# Designing a minibinder against transcription elongation factor GreAB

Target, transcription elongation factor GreAB from Myxococcota (possibly a single domain): MDKGEVRKALLEAVEAEMEKAIATAEETRKGATHEESRPENDKDTRGLEASYLARGQAMRVEELGEALTRLRWVETKALGPDDPIGLGALVDVEDEEGEVTTYFLVPVEGGRTLEVGGVTVKVITPAAPFGRALVGLREGDDFELRLRGEVRELVIDKVR

Starting minibinder: SESEEAERARREAEEFIRRVREMIARRLREMGEEEARQIIDLFGSLMRSLKRRFKKASTAEEYRQLRGRAEIYLALFEEFVERREEERRRQ

Predicted structure:
């Protein structure tokens, strides 16, 4: 699995969400224009709702744009067994049941799921407990993570 | 005719897009360097995409859609600036 392809997939997902946010803002603006031709009374807040949604969409577009800028700078250089996990790491983690999950550690946009070359990749950040626990570990390390009061033992199968 | 309608729509869209670009550029020159850089990246990308689509357009409907998209970009830009000004006044 090529890390450049993983970062590209993430960038494309964020770009698609930004286009959706812009398209929604466009539809909201068209709706507000049509309501200007209707009789309004003191209780009608549809113009205000369209305005709030447009502002909220503007804020979302800005957030996604900032995320794109940060994600473009994520290093995609391959890592090996002697390299500590940090931003840009692609990590396979095995749980106690033997299930392996692939994670991509990045500064923002955690929680996303990507499909890259038939493999599901979960996007995580070091701001969340799981991502924080990975930072500094190496291939072959095990670690414990507390989830909902349970301690789970996990193993770093592969670092790329 | 359809050809005359398309040419009129083209000129109208081109002029509006030029005005939007000029308005954004003027406001960016009035901003601090760091704030302007963030907005330039986003809106530079948006306006370049719009320019590429404009070169491919040929029908009146396509030109009107591109003008409409430029209107949204201007509205987004104005909201970005207004929100930042509001935040500065509160601090």
């Amino acid at each position: 699995m090529d890390k450049g392809e993983v970062r590209k997939a993430l960038l494309e997902a964020v770009e698609a969400e930004m286009e959706k946010a812009i398209a929604t803002a466009e539809e909201t603006r068209k709706g507000a224009t049509h309501e200007e031709s209707r009789p309004e009374n003191d209780k009608d807040t549809r113009g205000l709702e369209a305005s709030y949604l447009a502002r909220g969409q503007a804020m979302r577009v800005e957030e996604l744009g900032e995320a794109l800028t940060r994600l473009r700078w994520v290093e995609t250089k391959a890592l090996g067994p002697d390299d500590p996990i940090g931003l840009g790491a692609l990590v396979d983690v095995e749980d106690e049941e033997g299930e392996v999950t692939t994670y991509f550690l990045v500064p923002v946009e955690g929680g996303r799921t990507l499909e890259v070359g038939g493999v599901t990749v979960k996007v995580i950040t070091p701001a969340a407990p799981f991502g924080r626990a990975l930072v500094g570990l190496r291939e072959g390390d095990d670690f414990e993570l507390r989830l909902r009061g349970e301690v789970r033992e996990l193993v770093i199968d592969k670092v790329r | 005719s359809e050809s005359e309608e398309a040419e009129r729509a083209r000129r109208e869209a081109e002029e509006f897009i030029r005005r939007v670009r000029e308005m954004i550029a003027r406001r960016l020159r009035e901003m601090g360097e760091e704030e302007a850089r963030q907005i330039i990246d986003l809106f530079g990308s948006l306006m370049r995409s719009l320019k590429r689509r404009f070169k491919k357009a040929s029908t009146a409907e396509e030109y009107r859609q591109l003008r409409g998209r430029a209107e949204i970009y201007l509205a987004l830009f104005e909201e970005f600036v207004e929100r930042r000004e509001e935040e500065r006044r509160r601090q």

Every structure and binding effect described here is computed, and none is measured.

## Helix 2 beside target E15 and M18

Trial 1 makes the mutation S45->Y in binder helix 2, where the serine has no lasting contact with the target. The prediction is an improvement over the starting design. Y45 lies against target E15 and M18, and elsewhere binder E71 gains a salt bridge to target R29. The ring probably covers surface that serine is too short to reach, and the mutation is carried forward.

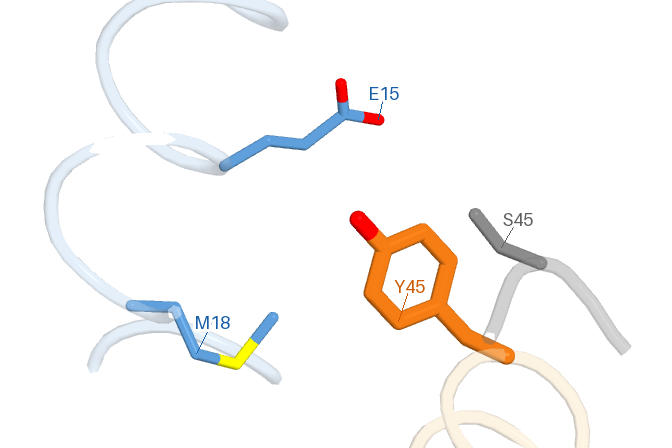
S45->Y beside target E15 and M18, with the old side chain in gray, the new one in orange and target residues in blue. Only one of the repeated predictions is pictured each time, with dashes for its possible hydrogen bonds; some don't hold up in repeat predictions, and the text doesn't count them.

Trial 2, Y45->K, replaces the ring resting on target E15 and M18. This is probably a much worse binder than the best design so far. The lysine only grazes target L68 and forms no salt bridge with E15, which suggests that the site values a broad packing surface over a positive charge. Y45 stays.

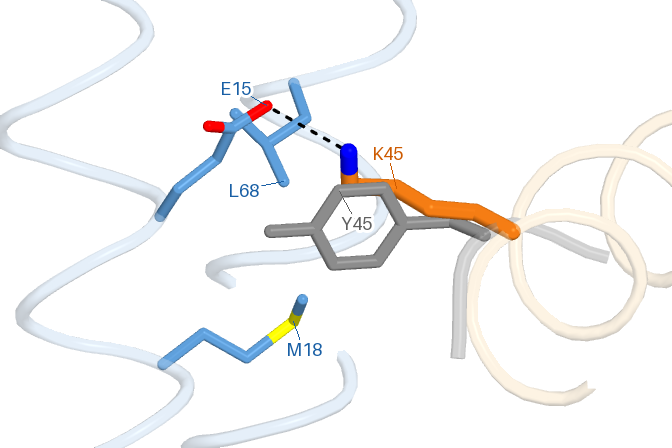
Y45->K with target E15, M18 and L68.

## Helix 3 and the target surface from I22 to V61

Trial 3 combines R69->E + L76->Y in binder helix 3. R69 forms salt bridges with target E19 and E26 and leans on I22, while L76 touches target L53, A58 and V61. The mutant should bind far less avidly than the best design so far. No reliable pose emerges, and the pair is dropped. An acid facing acids and a hydroxyl in a nonpolar patch are both plausible causes.

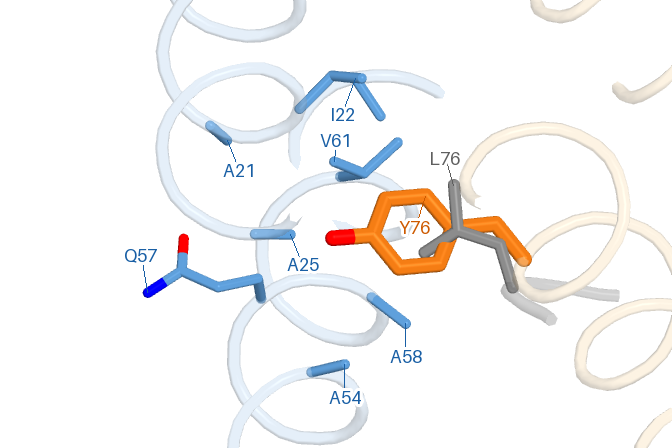
L76->Y among target I22, A25, A58 and V61.

Trial 4 tests L76->F + F80->L. The leucine contacts target L53, A58 and V61, and the phenylalanine contacts target A58 and E62. Against the best design so far, the variant wins on predicted affinity. F76 spans target I22, A25, Q57, A58 and V61, while L80 keeps its predecessor's contacts. Binder L42 trades target M18 for E62, binder I72 picks up target A25, and binder Y45 gains a hydrogen bond to target E15. The ring seems to fill more of the nonpolar surface from position 76, although the mutations share the credit. Both are kept.

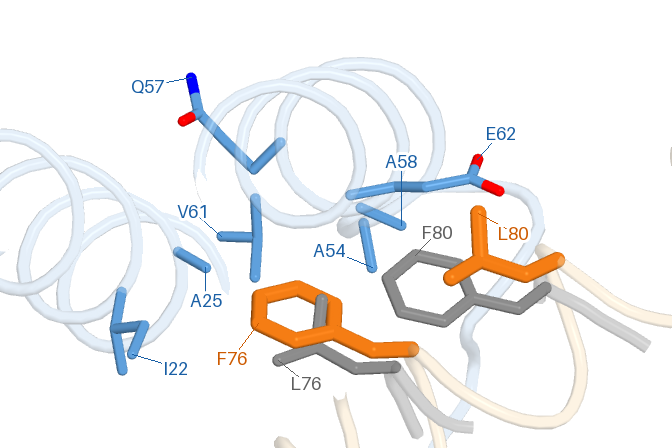
L76->F + F80->L with target I22, A25, Q57, A58, V61 and E62.

Trial 5 introduces Y73->R + F76->W + E79->D. Binder Y73 rests on target I22, F76 covers the patch around target A58 and V61, and E79 packs and pairs with target R55. After these mutations, the computed affinity is far lower. The model cannot place the binder with confidence, so none is kept. A charge beside I22, a bulkier ring or a shorter acid could each be responsible.

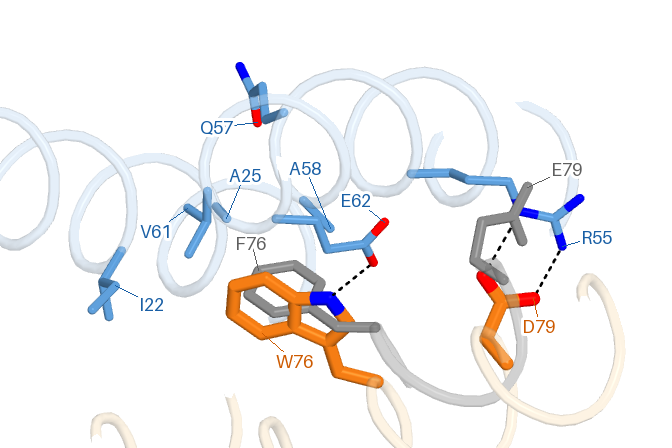
F76->W + E79->D near target I22, R55, A58 and V61.

Trial 6 is R69->L + F76->Y, altering the arginine that bridges target E19 and E26 and the ring that lies over target I22, A58 and V61. When the pair is introduced, the predicted complex is much weaker. It has no dependable pose and is discarded. Leucine cannot form salt bridges, and the tyrosine hydroxyl may lack a partner, but the trial cannot separate these costs.

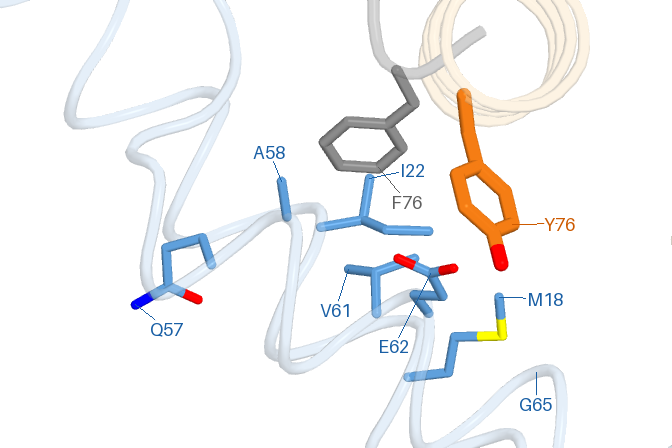
F76->Y near target I22, Q57, A58 and V61.

Trial 7 makes D41->E + E71->F + F76->L. Binder D41 in helix 2 brushes target T69, E71 pairs with target R29, and F76 reaches from target I22 to V61. In summary, the prediction is a setback. E41 hydrogen-bonds to target T69, F71 lies against R29, and L76 contacts target L53, A58 and V61. The pose shifts: binder L42 leaves target V61 and E62 for M18, and Y45 loses its hydrogen bond. Reduced coverage at position 76 may outweigh the new contacts. The mutations are not retained.

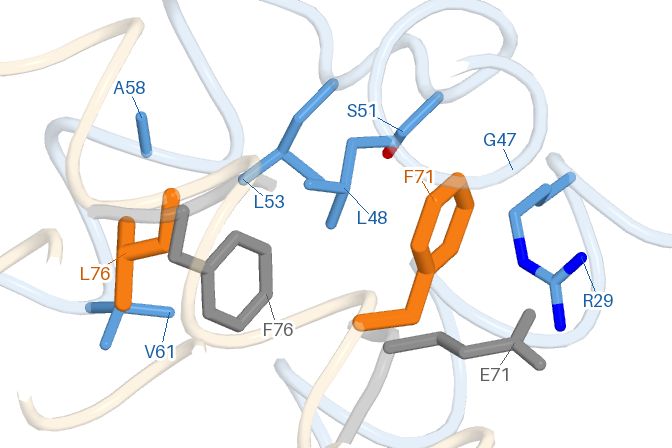
F76->L + E71->F with target R29, L53, A58 and V61.

Trial 8, E71->L + L74->V, changes the binder glutamate paired with target R29 and a leucine with no persistent target contact. This is probably a neutral change. L71 settles against target L48, and V74 just reaches target T45. Either the salt bridge contributes little or the new packing offsets its loss. The best design so far is unchanged.

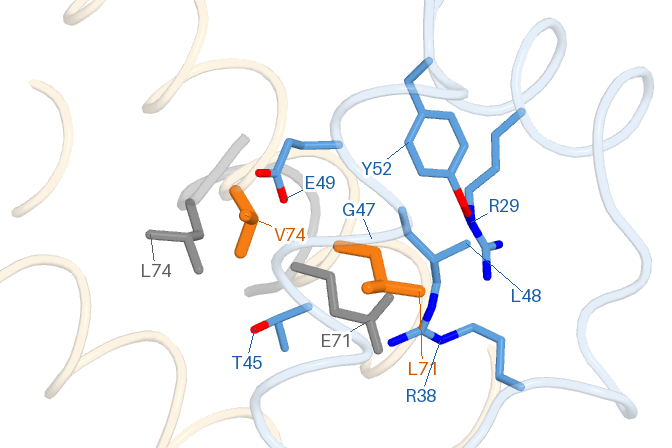
E71->L + L74->V near target R29, T45 and L48.

Trial 9 pairs F76->L + E82->P. The binder phenylalanine covers the patch around target A58, whereas E82 only skims target R55. The mutant should bind much less avidly than the best design so far. No trustworthy pose is found, and it is set aside. Earlier designs dock with leucine at position 76, so suspicion falls on proline, which lacks the backbone amide hydrogen that a helix needs.

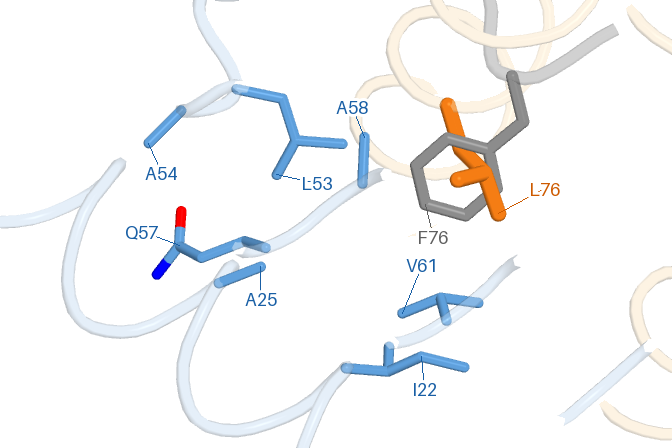
F76->L among target I22, A25, L53, A58 and V61.

## Charged residues along helix 3

Trial 10 tests R69->E alone. The binder arginine forms salt bridges with target E19 and E26 and lies along I22 and E26. Against the best design so far, the variant loses heavily on predicted affinity. E69 sits close to the like charge of target E26. Binder Y45 also stops packing against target E15, and binder R53 loses its salt bridge to target E19. Attraction has apparently become repulsion, which may also account for trial 3. R69 stays.

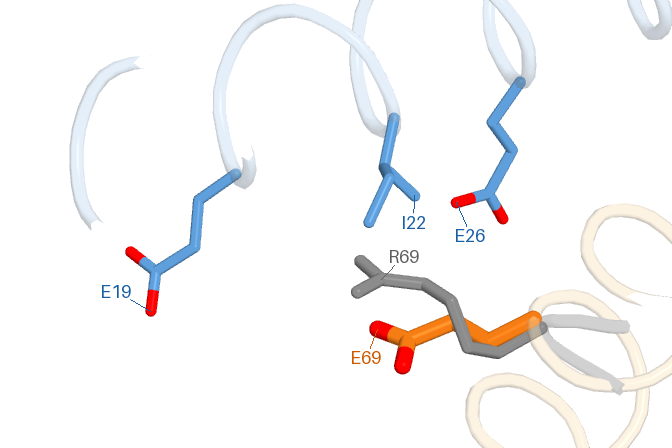
R69->E facing target E19, I22 and E26.

Trial 11 makes E79->D + L80->P. Binder E79 pairs with target R55, and L80 rests on target A58 and E62. After these mutations, the expected affinity is much lower. The binder has no well-defined pose, and neither mutation is kept. Proline probably distorts helix 3 where it meets the target, and aspartate may be too short to pair well with R55.

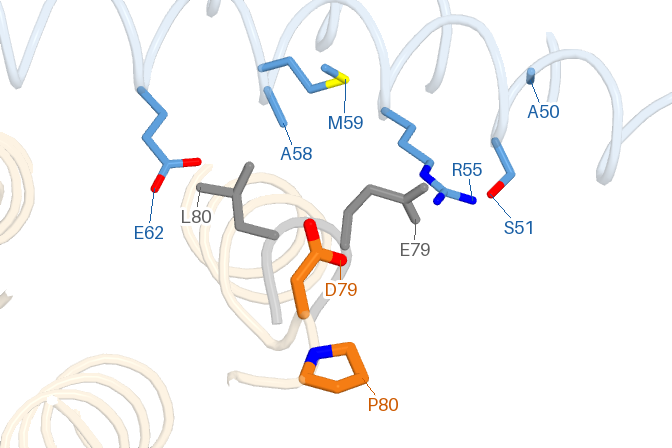
E79->D + L80->P near target R55, A58, M59 and E62.

Trial 12 is Y45->V + E79->V. The binder tyrosine hydrogen-bonds to target E15 and packs against E15, M18 and L68, while the glutamate pairs with target R55. With both valines introduced, the modelled complex is weaker. V45 makes no stable contact, and V79 touches target S51, R55 and A58 without a salt bridge. Binder L42 gains target M18, but R69 slips off target I22. The new packing probably cannot repay the loss of ring and charge, and the variant is dropped.

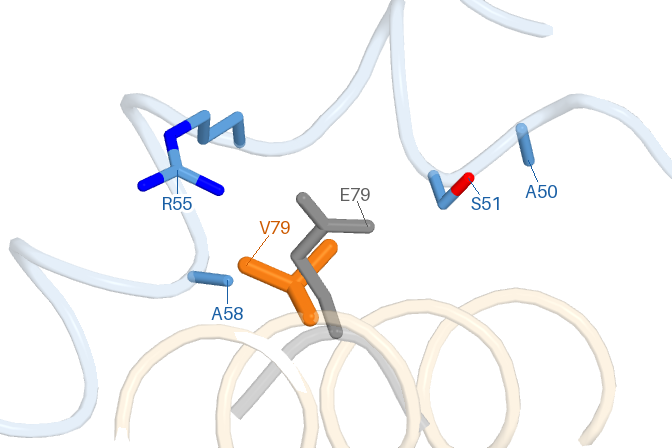
E79->V beside target S51, R55 and A58.

Trial 13 makes the single mutation E79->Q, at the binder residue that packs and pairs with target R55. The predicted result is a large setback. No convincing pose remains, so E79 stays. Glutamine has nearly the shape of glutamate, which points to the charge as important. Charge is not the whole explanation, however, since the variant with valine here still docks, perhaps helped by its nonpolar packing.

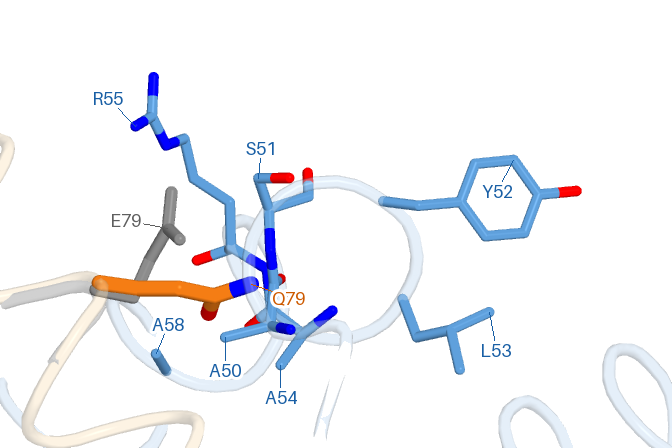
E79->Q laid onto the earlier design's pose, near target A54, R55 and A58.

Trial 14 combines E71->K + L74->V + E86->L. Binder E71 pairs with target R29, E86 pairs with target R55, and L74 has no regular partner. The change is probably neutral for binding. K71 makes only glancing contact with R29, V74 and L86 make no steady contact, and binder Y45 loses its hydrogen bond to target E15. The salt bridges from positions 71 and 86 thus appear dispensable. The best design so far stands.

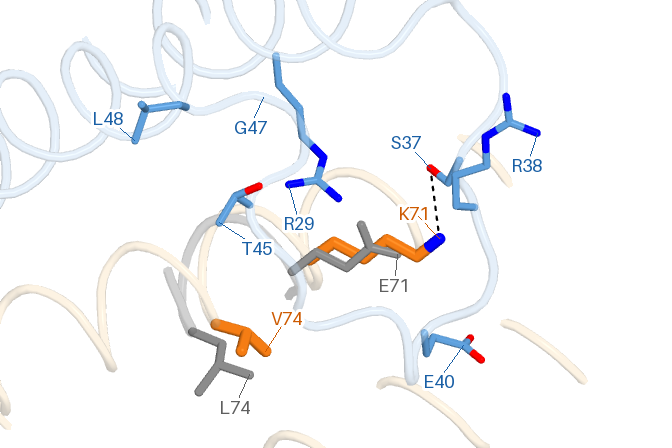
E71->K + L74->V near target R29, T45 and L48.

## Helix 2 and the margins of the interface

Trial 15 tests L46->Q in binder helix 2, where the leucine lightly touches target M18, I22 and V61. The mutant should bind far less avidly than the best design so far. It yields no credible pose and is discarded. Such faint contacts do not explain so large an effect. L46 may support the packing of the binder's own helices, or a polar amide may be costly beside this nonpolar surface.

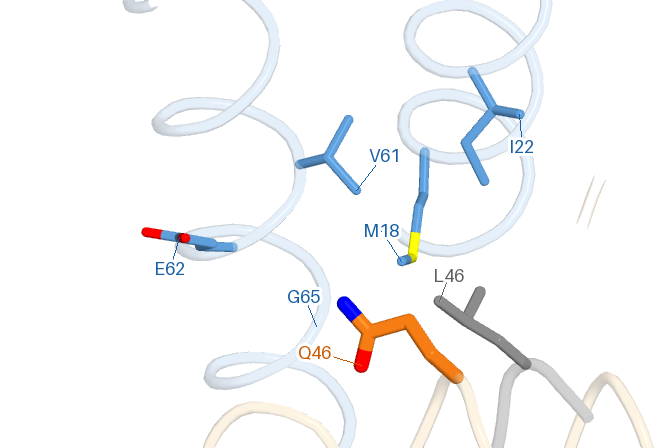
L46->Q near target M18, I22 and V61.

Trial 16 introduces Q38->K + I72->L + A75->E. Binder Q38 in helix 2 and A75 in helix 3 have no sustained target contact, while I72 lies on target A25, E26 and R29. Against the best design so far, the variant wins on computed affinity. K38 packs and pairs with target E66, E75 pairs with target R29, and L72 retains A25 and R29. Binder L80 gains target M59 and binder R83 gains target R55, while Y45 loses its hydrogen bond and F76 leaves target I22. Complementary charges at unused positions are a likely reason, though no mutation is isolated. All three are carried forward.

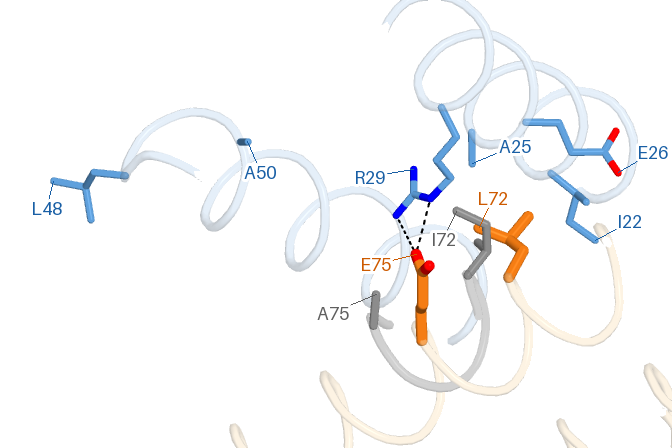
I72->L + A75->E with target A25, E26 and R29.

Trial 17 makes S49->K at a helix 2 position with no consistent target contact. After the mutation, the predicted affinity is about the same. The lysine also finds no partner, probably because it lies too far from the target, although binder Y45 regains its hydrogen bond to target E15. S49 stays.

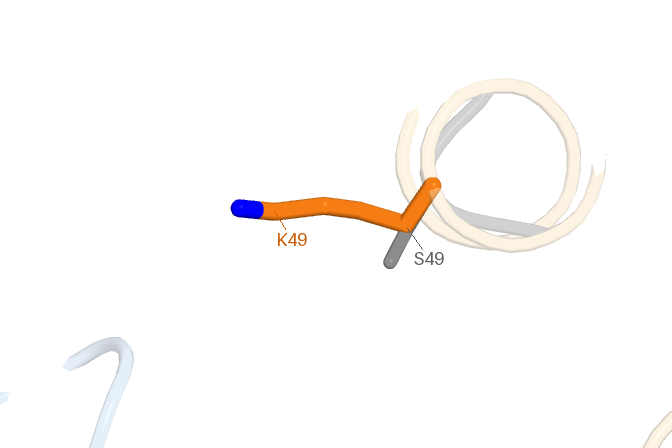
S49->K, with no target residue close enough to be drawn.

Trial 18 is R69->H + F76->W + R84->K. Binder R69 bridges target E19 and E26, F76 contacts target A25, Q57, A58 and V61, and R84 pairs with target E62. When these mutations are introduced, the modelled complex is far weaker. H69 touches target I22 and E26 without salt bridges, W76 gains I22 but loses Q57, and K84 has no steady partner. Binder L72 gains target E26, but binder L42, E75 and E79 lose target V61, R29 and A54, respectively. Lost charge pairing probably contributes, and the larger ring may displace its neighbors. The variant is not kept.

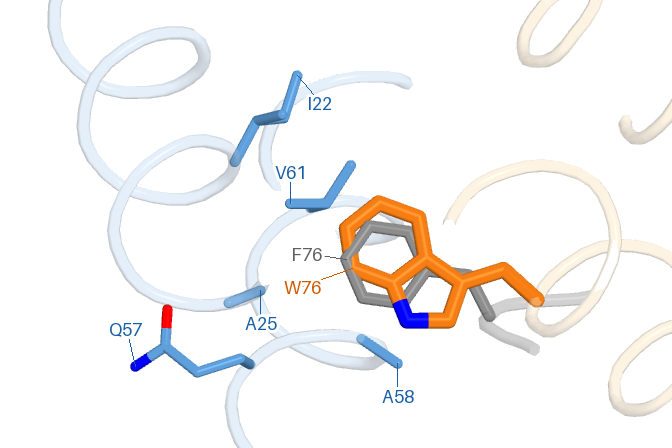
F76->W among target I22, A25, Q57, A58 and V61.

## What the target asks of a binder

The best design overall comes from trial 16. It carries Q38->K + S45->Y + I72->L + A75->E + L76->F + F80->L and is predicted to bind far better than the starting design, with a confidently modelled interface.

Final minibinder: SESEEAERARREAEEFIRRVREMIARRLREMGEEEARKIIDLFGYLMRSLKRRFKKASTAEEYRQLRGRAELYLEFFEELVERREEERRRQ

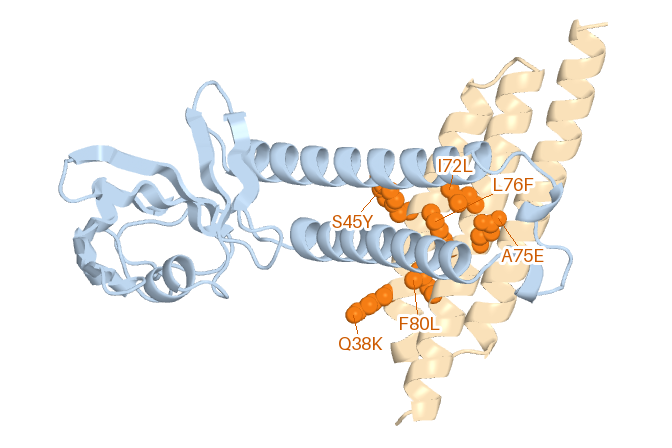
The final complex, with the target in pale blue, the binder in pale orange and side chains that differ from the start as orange spheres.

The predictions favor a nonpolar center, with binder F76 over target A25, A58 and V61, flanked by leucines at 42, 72 and 80 and by Y73 on target I22. Position 46 favors leucine over glutamine despite its faint contacts. Position 45 favors tyrosine, apparently for its packing against target M18 and L68, since its hydrogen bond comes and goes without tracking the outcome.

Around this center, the predictions favor complementary charges. The best supported are binder R69, facing target E19 and E26, and binder E79, facing target R55. Binder K38, R53 and E75 pair with target E66, E19 and R29, respectively, and binder R83 and R84 pair with target E62, though none is tested alone. Positions 49, 71, 74 and 86 tolerate the substitutions tried.

The predictions argue against an acid at position 69, loss of the charge at 79, and a small side chain or lysine at 45. Every variant with proline in helix 3, or with tyrosine or tryptophan at 76, also fares much worse, although these always come with other mutations.